The target was a CRM domain-containing protein from Archaeoglobi.

Target sequence: MKDVVTINVGKNGVTESLINEINFLLEKRGAVKVRMLRNFRESSGKDKKELAREIASKVKGRLVDFRGFVLTFER

Starting binder: NKIKKLIKEFLKEIKKVKKTANPTIYVELILIDDDVQELRKKLDAGGDEEDIEKELKKEYKKFKKYVKLQEQQ

Predicted starting complex, target first:
């Protein structure tokens, strides 16, 4: 994946606004990276795999990579 | 190293199955791939090989379960 835009998920979590932005970038650019920041991970009380599944279920794209705390989606 | 070879072969199998996996199984394969990569990092850092191999076998069992589910669809 070349120059893929990265969107951070912070203390506000996985909001409708965030999902809309992710889906918009997927449509416009074909791919997007989503980084789960520490404050999000710590506030959620869930492990990283559970969080990855939740985000993937809401994104209009395919999860193609998961490394550390960064998800890569492609249209 | 035996465990490094097992990891290399496991990652190849995951990559192959991902090509035909349905969306739900595909996500689980991505998560298993990450688990295996973390075990490789532990191995490279001098982690306990017996513990790493045990965890690798658990991941492989989970992987084979998803392969079987994929074949039943």
């Amino acid at each position: 994946m070349k120059d893929v835009v990265t969107i951070n998920v912070g203390k506000n979590g996985v909001t409708e606004s965030l999902i809309n932005e992710i889906n918009f970038l997927l449509e416009k650019r074909g791919a997007v990276k989503v980084r789960m920041l520490r404050n999000f991970r710590e506030s959620s009380g869930k492990d990283k795999k559970e969080l990855a599944r939740e985000i993937a279920s809401k994104v209009k794209g395919r999860l193609v990579d998961f490394r550390g705390f960064v998800l890569t989606f492609e249209r | 190293n035996k465990i490094k070879k097992l990891i290399k072969e496991f990652l190849k199998e995951i990559k192959k199955v991902k090509k035909t996996a349905n969306p739900t199984i595909y996500v689980e394969l991505i998560l298993i791939d990450d688990d295996v990569q973390e075990l490789r990092k532990k191995l490279d850092a001098g982690g306990d090989e017996e513990d790493i191999e045990k965890e690798l076998k658990k991941e492989y069992k989970k992987f084979k379960k998803y392969v079987k589910l994929q074949e039943q669809q």

Every structure and binding outcome described here was computed, and none was measured.

## Mutant 1: Leu31 to Tyr

Introducing Leu31 to Tyr into the starting binder, which served as the first reference, was predicted to weaken binding. Leu31, on the binder's second helix, had rested against target Phe66, Lys49 and Arg53. The mutant gave no reliable bound structure, so its contacts could not be read. A rigid ring probably fitted this space less well than leucine's branched chain.

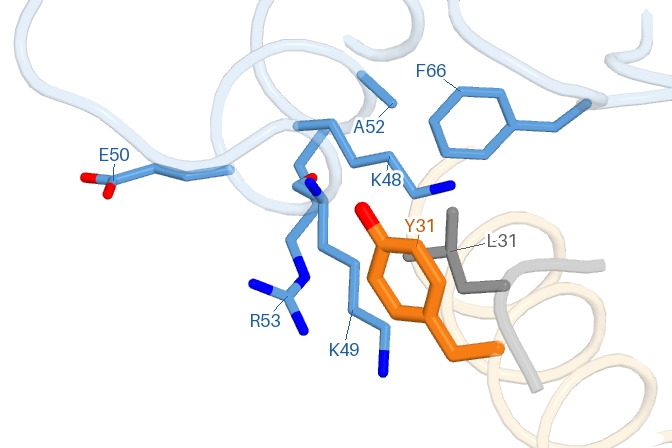
Leu31 to Tyr beside target Lys49, Arg53 and Phe66, with the old side chain in gray, the new one in orange and target residues in blue. In every panel, a dashed line is a polar contact in that particular model; only those that persist from model to model count as bonds in the text.

## Mutant 2: Leu31 to Glu

Following Leu31 to Glu, predicted binding was reduced, and again no dependable complex emerged. Although target Lys49 and Arg53 are positive, their long hydrocarbon stems can form a greasy surface with Phe66. That surface plausibly suited leucine better than a carboxylate, which is costly to remove from water.

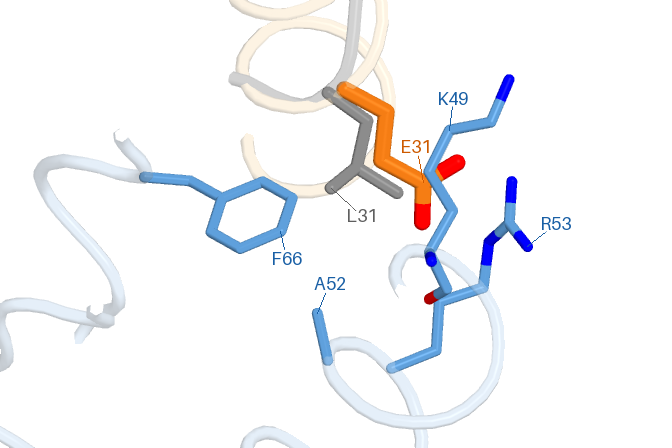
Leu31 to Glu, overlaid on the reference pose, with target Lys49, Ala52, Arg53 and Phe66.

## Mutant 3: Glu28 to Leu

According to the structural model, Glu28 to Leu decreased binding. Glu28, on the second helix, had both lain against target Arg53 and formed a salt bridge with it. Leucine cannot pair with a charge, and the mutant's placement became uncertain, suggesting that the acid mattered here.

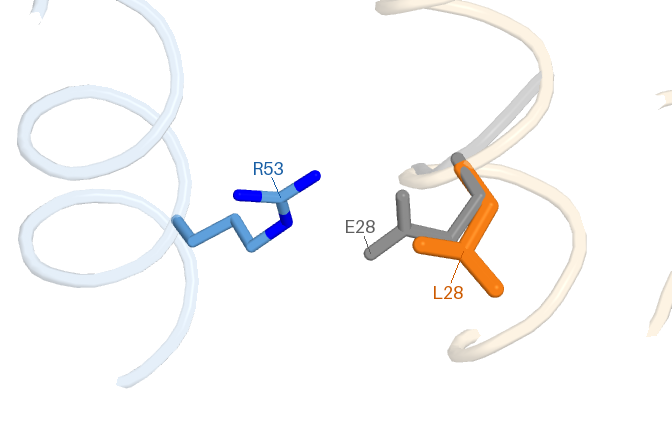
Glu28 to Leu, overlaid on the reference pose, with target Arg53.

## Mutant 4: Tyr26 to Trp

The expected effect of Tyr26 to Trp on affinity was negligible. Tyr26, early in the second helix, had leaned on target Arg62. Tryptophan kept that contact and added a hydrogen bond to the backbone of target Leu63, but the extra bond brought no evident benefit. The reference stayed as it was.

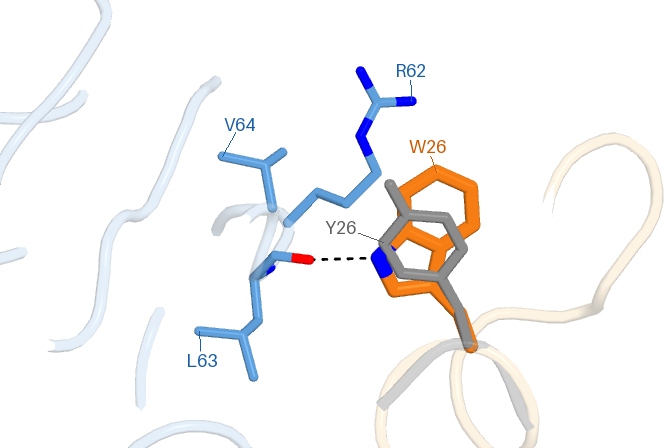
Tyr26 to Trp with target Arg62, Leu63 and Val64.

## Mutant 5: Tyr26 to Phe and Asp35 to Tyr

With Tyr26 to Phe and Asp35 to Tyr together, modelled binding deteriorated relative to the reference, and no trustworthy pose was found. The first edit removed a hydroxyl from the ring beside target Arg62. The second removed a second-helix acid that had touched target Lys49 and formed a salt bridge with it. Losing that charge pair was a plausible cause, but neither edit was tested alone.

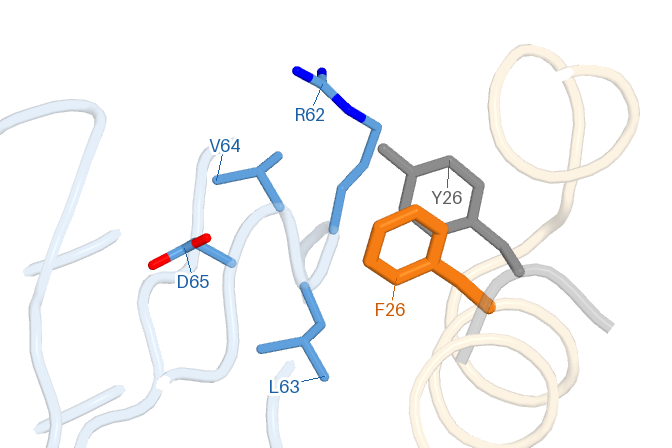
Tyr26 to Phe with target Arg62, Leu63, Val64 and Asp65.

## Mutant 6: Lys18 to Glu

Lys18 to Glu was predicted to weaken binding. Lys18, on the binder's first helix, had made no consistent contact with the target, yet reversing its charge left the complex poorly defined. The contacts did not explain this result.

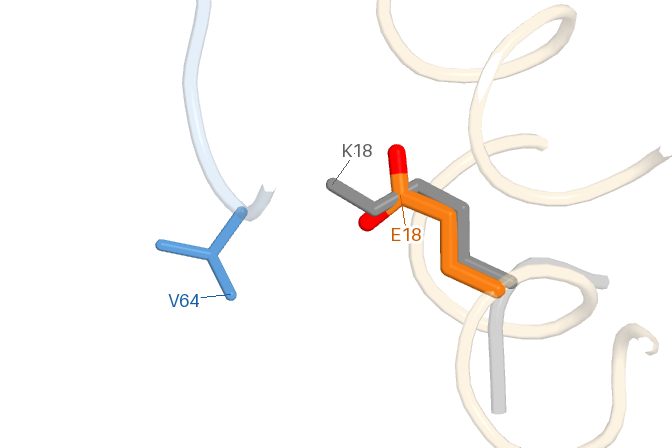
Lys18 to Glu with target Val64.

## Mutant 7: Tyr26 to Leu

When Tyr26 to Leu was introduced, predicted binding improved, and the mutant became the reference. Where tyrosine had lain against target Arg62, leucine only grazed target Leu63, so added contact did not account for the gain. A smaller side chain may have let the helix settle more comfortably against this target strand.

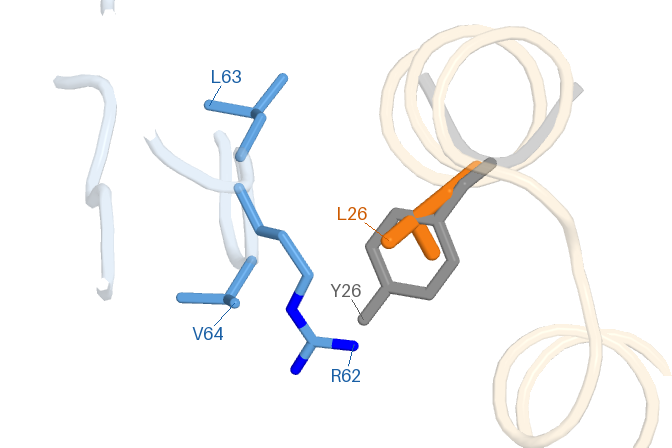
Tyr26 to Leu with target Arg62, Leu63 and Val64.

## Mutant 8: Val27 to Ala

Following Val27 to Ala, computed binding fell sharply. Val27, on the second helix, had nestled against target Leu63, while the alanine mutant could not be placed with confidence. Removing two methyl groups probably left a gap at an important hydrophobic contact.

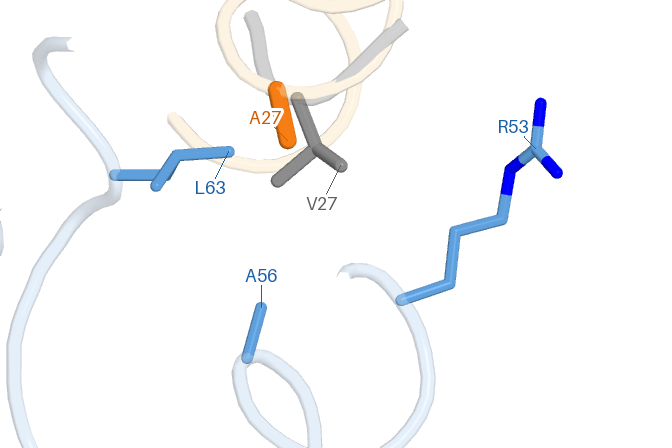
Val27 to Ala with target Arg53, Ala56 and Leu63.

## Mutant 9: Asp34 to Glu

According to the model, Asp34 to Glu increased binding. In the reference, this second-helix aspartate had formed salt bridges with target Lys48 and Arg67 and touched Phe66. Glutamate kept all of these, packed against Arg67 and hydrogen-bonded to the backbone of target Gly68. One more methylene apparently supplied useful reach without sacrificing the charge. The edit was carried forward.

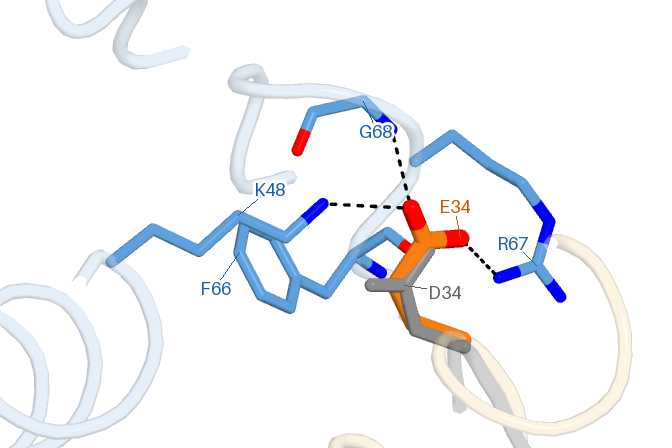
Asp34 to Glu with target Lys48, Phe66, Arg67 and Gly68.

## Mutant 10: Asp33 to Arg

The expected effect of Asp33 to Arg on affinity was detrimental. Asp33, on the second helix, had paired with target Arg67. Arginine formed a salt bridge with target Asp65 instead, but put a positive charge beside Arg67. Binder Glu34 also lost its bridge to Arg67, and binder Gln37 its contact with it. The new pair seemingly could not repay that disruption.

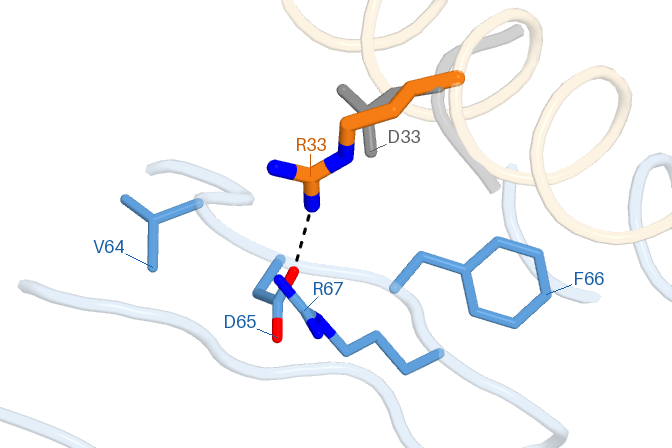
Asp33 to Arg with target Val64, Asp65, Phe66 and Arg67.

## Mutant 11: Gln37 to Arg

With Gln37 to Arg, modelled binding remained about level with the reference. Gln37, further along the second helix, had rested on target Arg67. Arginine did too, although it brought like charges together and binder Glu34 lost its salt bridge to Arg67. The contacts did not show why this cost so little. The reference was retained.

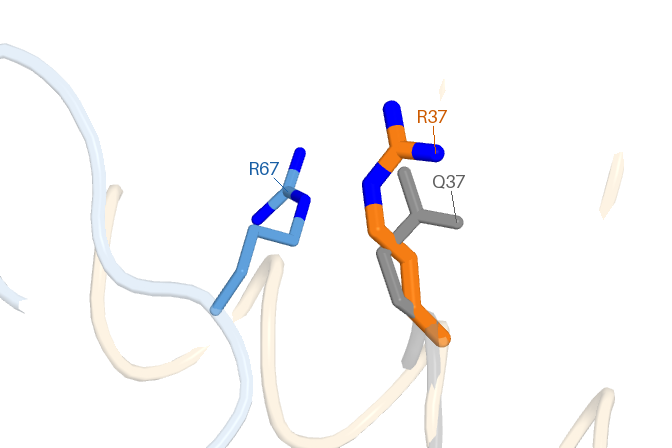
Gln37 to Arg with target Arg67.

## Mutant 12: Pro23 to Lys and Gln37 to Arg

Pro23 to Lys combined with Gln37 to Arg was predicted to strengthen binding. Pro23, at the start of the second helix, had had no stable target contact, whereas lysine hydrogen-bonded to the backbone of Val59 in a target loop. Arg37 again lay against target Arg67 despite their like charges.

Since Gln37 to Arg alone had made little difference to the same reference, the gain probably came from Lys23, either itself or in combination with Arg37. Its long, flexible donor is well suited to reaching a backbone carbonyl. Both edits entered the reference.

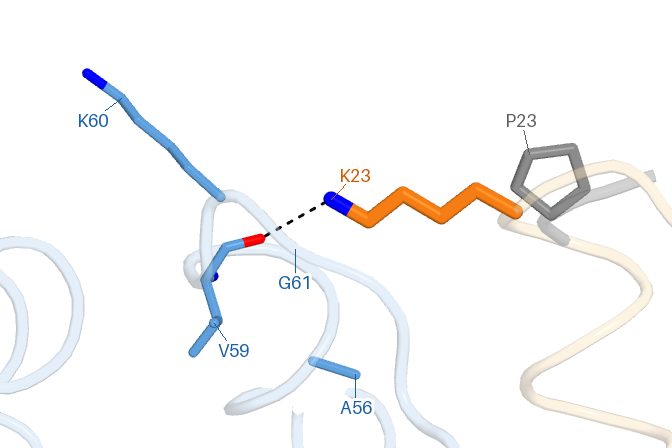
Pro23 to Lys with target Ala56, Val59, Lys60 and Gly61.

## Mutant 13: Ile30 to Pro

Introducing Ile30 to Pro weakened predicted binding greatly. Ile30, in the middle of the second helix, had spanned target Leu63, Val64, Asp65 and Phe66. Proline touched only Leu63 and Asp65, and binder Lys23 lost its bond to target Val59. Proline lacks the amide hydrogen that a helix needs, so distortion probably compounded the loss of packing.

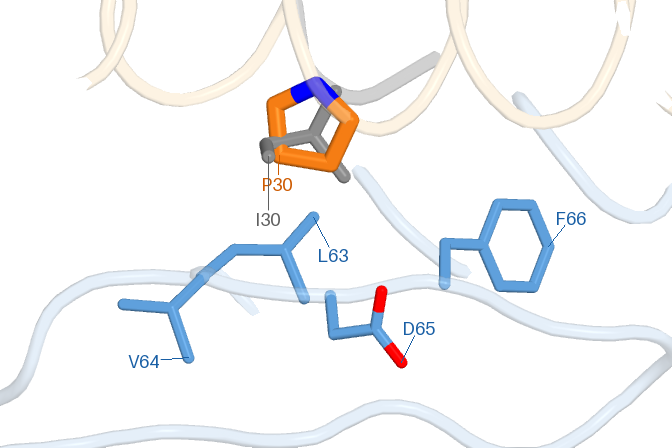
Ile30 to Pro with target Leu63, Val64, Asp65 and Phe66.

## Mutant 14: Lys23 to Tyr

Following Lys23 to Tyr, computed binding was essentially unaltered. Tyrosine gave up the bond to target Val59, but lay against target Arg62 and hydrogen-bonded to the Leu63 backbone. Elsewhere, binder Glu38 gained a salt bridge with target Lys48, while binder Leu26 and Val27 lost their respective contacts with target Arg62 and Leu63. Gains and losses appeared to cancel, and the reference kept Lys23.

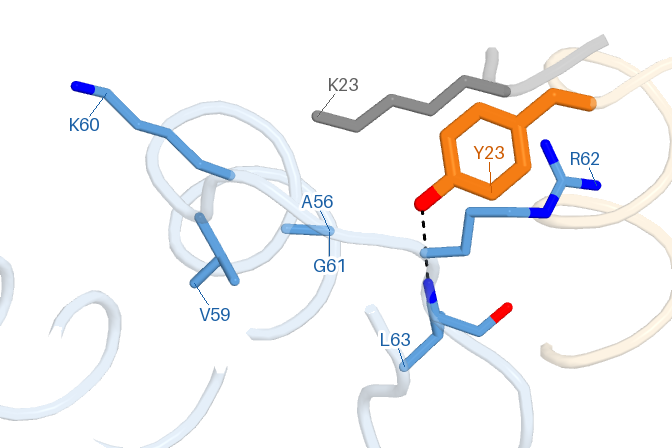
Lys23 to Tyr with target Val59, Arg62 and Leu63.

## Mutant 15: Leu31 to Gln

According to the model, Leu31 to Gln decreased binding severely. Leucine had packed among target Lys49, Arg53 and Phe66, and glutamine yielded no credible complex. Since a neutral amide of similar size had fared badly, as had an acid and an aromatic ring, the site appeared to need both leucine's nonpolar character and its shape.

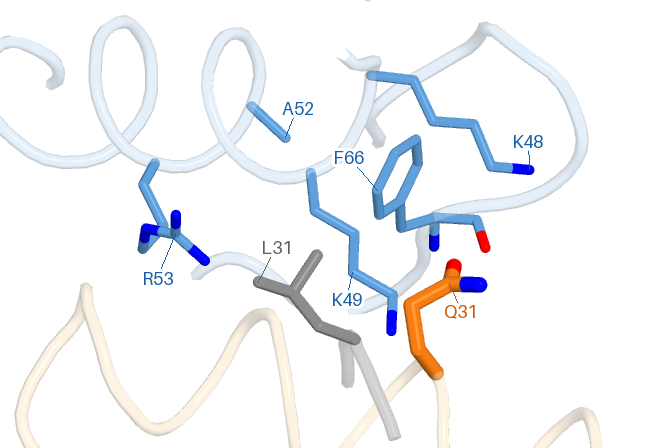
Leu31 to Gln with target Lys49, Ala52, Arg53 and Phe66.

## Mutant 16: Ile30 to Thr

The expected effect of Ile30 to Thr on affinity was beneficial. Threonine gave up isoleucine's contact with target Val64, kept those with Leu63, Asp65 and Phe66, and added a hydrogen bond to the Leu63 backbone. Binder Lys18 also gained a bond to the target Val64 backbone, and binder Leu26 now packed against Leu63. A small branched side chain with a hydroxyl probably let the binder sit snugly against the strand while satisfying a backbone polar group. This mutant became the reference.

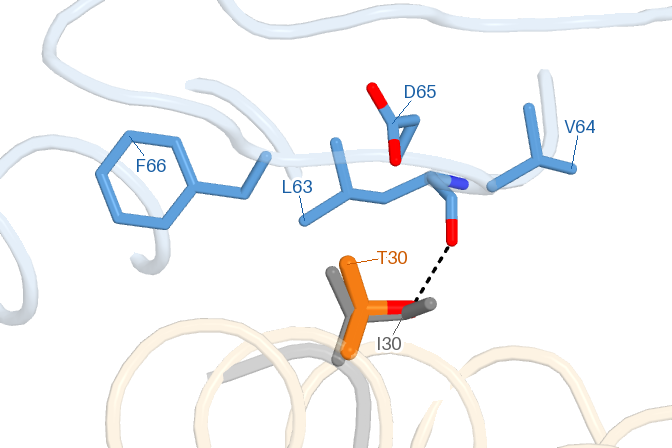
Ile30 to Thr with target Leu63, Val64, Asp65 and Phe66.

## Mutant 17: Thr30 to His

With Thr30 to His, modelled binding deteriorated steeply. Histidine still hydrogen-bonded to the target Leu63 backbone and touched Leu63 and Asp65, but exchanged contact with Phe66 for Val64. Three other binder contacts vanished: the Lys18 bond to target Val64, a backbone hydrogen bond from loop residue Ala21 to target Arg62, and Leu26 packing against Leu63. The bond at position 30 was therefore insufficient by itself, and the bulkier ring probably displaced its neighbours from the strand.

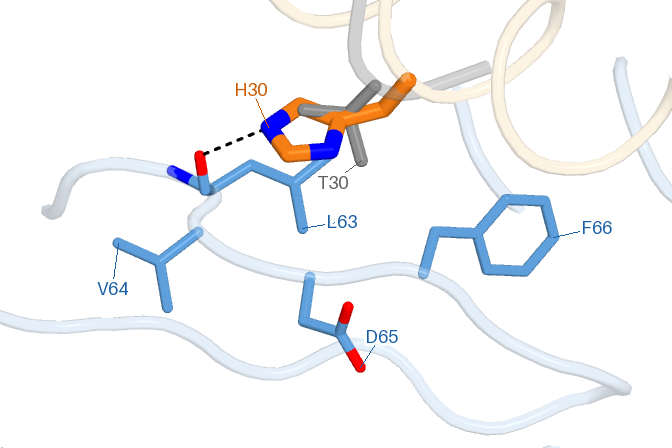
Thr30 to His with target Leu63, Val64, Asp65 and Phe66.

## The final design

The best design was mutant 16, which carried Pro23 to Lys, Tyr26 to Leu, Ile30 to Thr, Asp34 to Glu and Gln37 to Arg. It was predicted to bind far better than the starting binder, with a confidently modelled interface.

Final binder: NKIKKLIKEFLKEIKKVKKTANKTILVELTLIDEDVRELRKKLDAGGDEEDIEKELKKEYKKFKKYVKLQEQQ

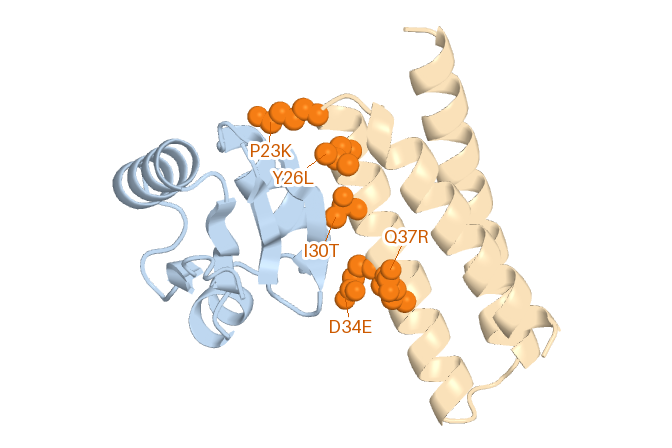
The whole final complex, with the target in pale blue, the binder in pale orange and the side chains that differ from the start as orange spheres.

## What the target wants

The predictions favored a binder helix laid against the target strand from Arg62 to Arg67 and the neighbouring helix. Binder Val27 and Leu31 supplied its hydrophobic core, with Val27 against target Ala56 and Leu63, and Leu31 among Lys49, Arg53 and Phe66. Shrinking the first was costly, as was making the second polar or aromatic.

Around that core, the predictions favored acids facing the target's positive residues: binder Glu28 with Arg53, Asp33 with Arg67, and Glu34 with Lys48 and Arg67, where glutamate outperformed aspartate. Binder Asp35 paired with target Lys49, though its contribution was never isolated. Arginine was tolerated at binder position 37 but unfavorable at 33.

Along the strand, modest size and backbone hydrogen bonding were preferred. Leucine did better than tyrosine or tryptophan at binder position 26, and threonine did best at 30. Position 23 accepted lysine or tyrosine, each reaching the target backbone, while binder Lys18 and Ala21 bonded to target Val64 and Arg62. The predictions argued against proline or histidine at 30, an acid at 18, and any new contact bought by disturbing several existing ones.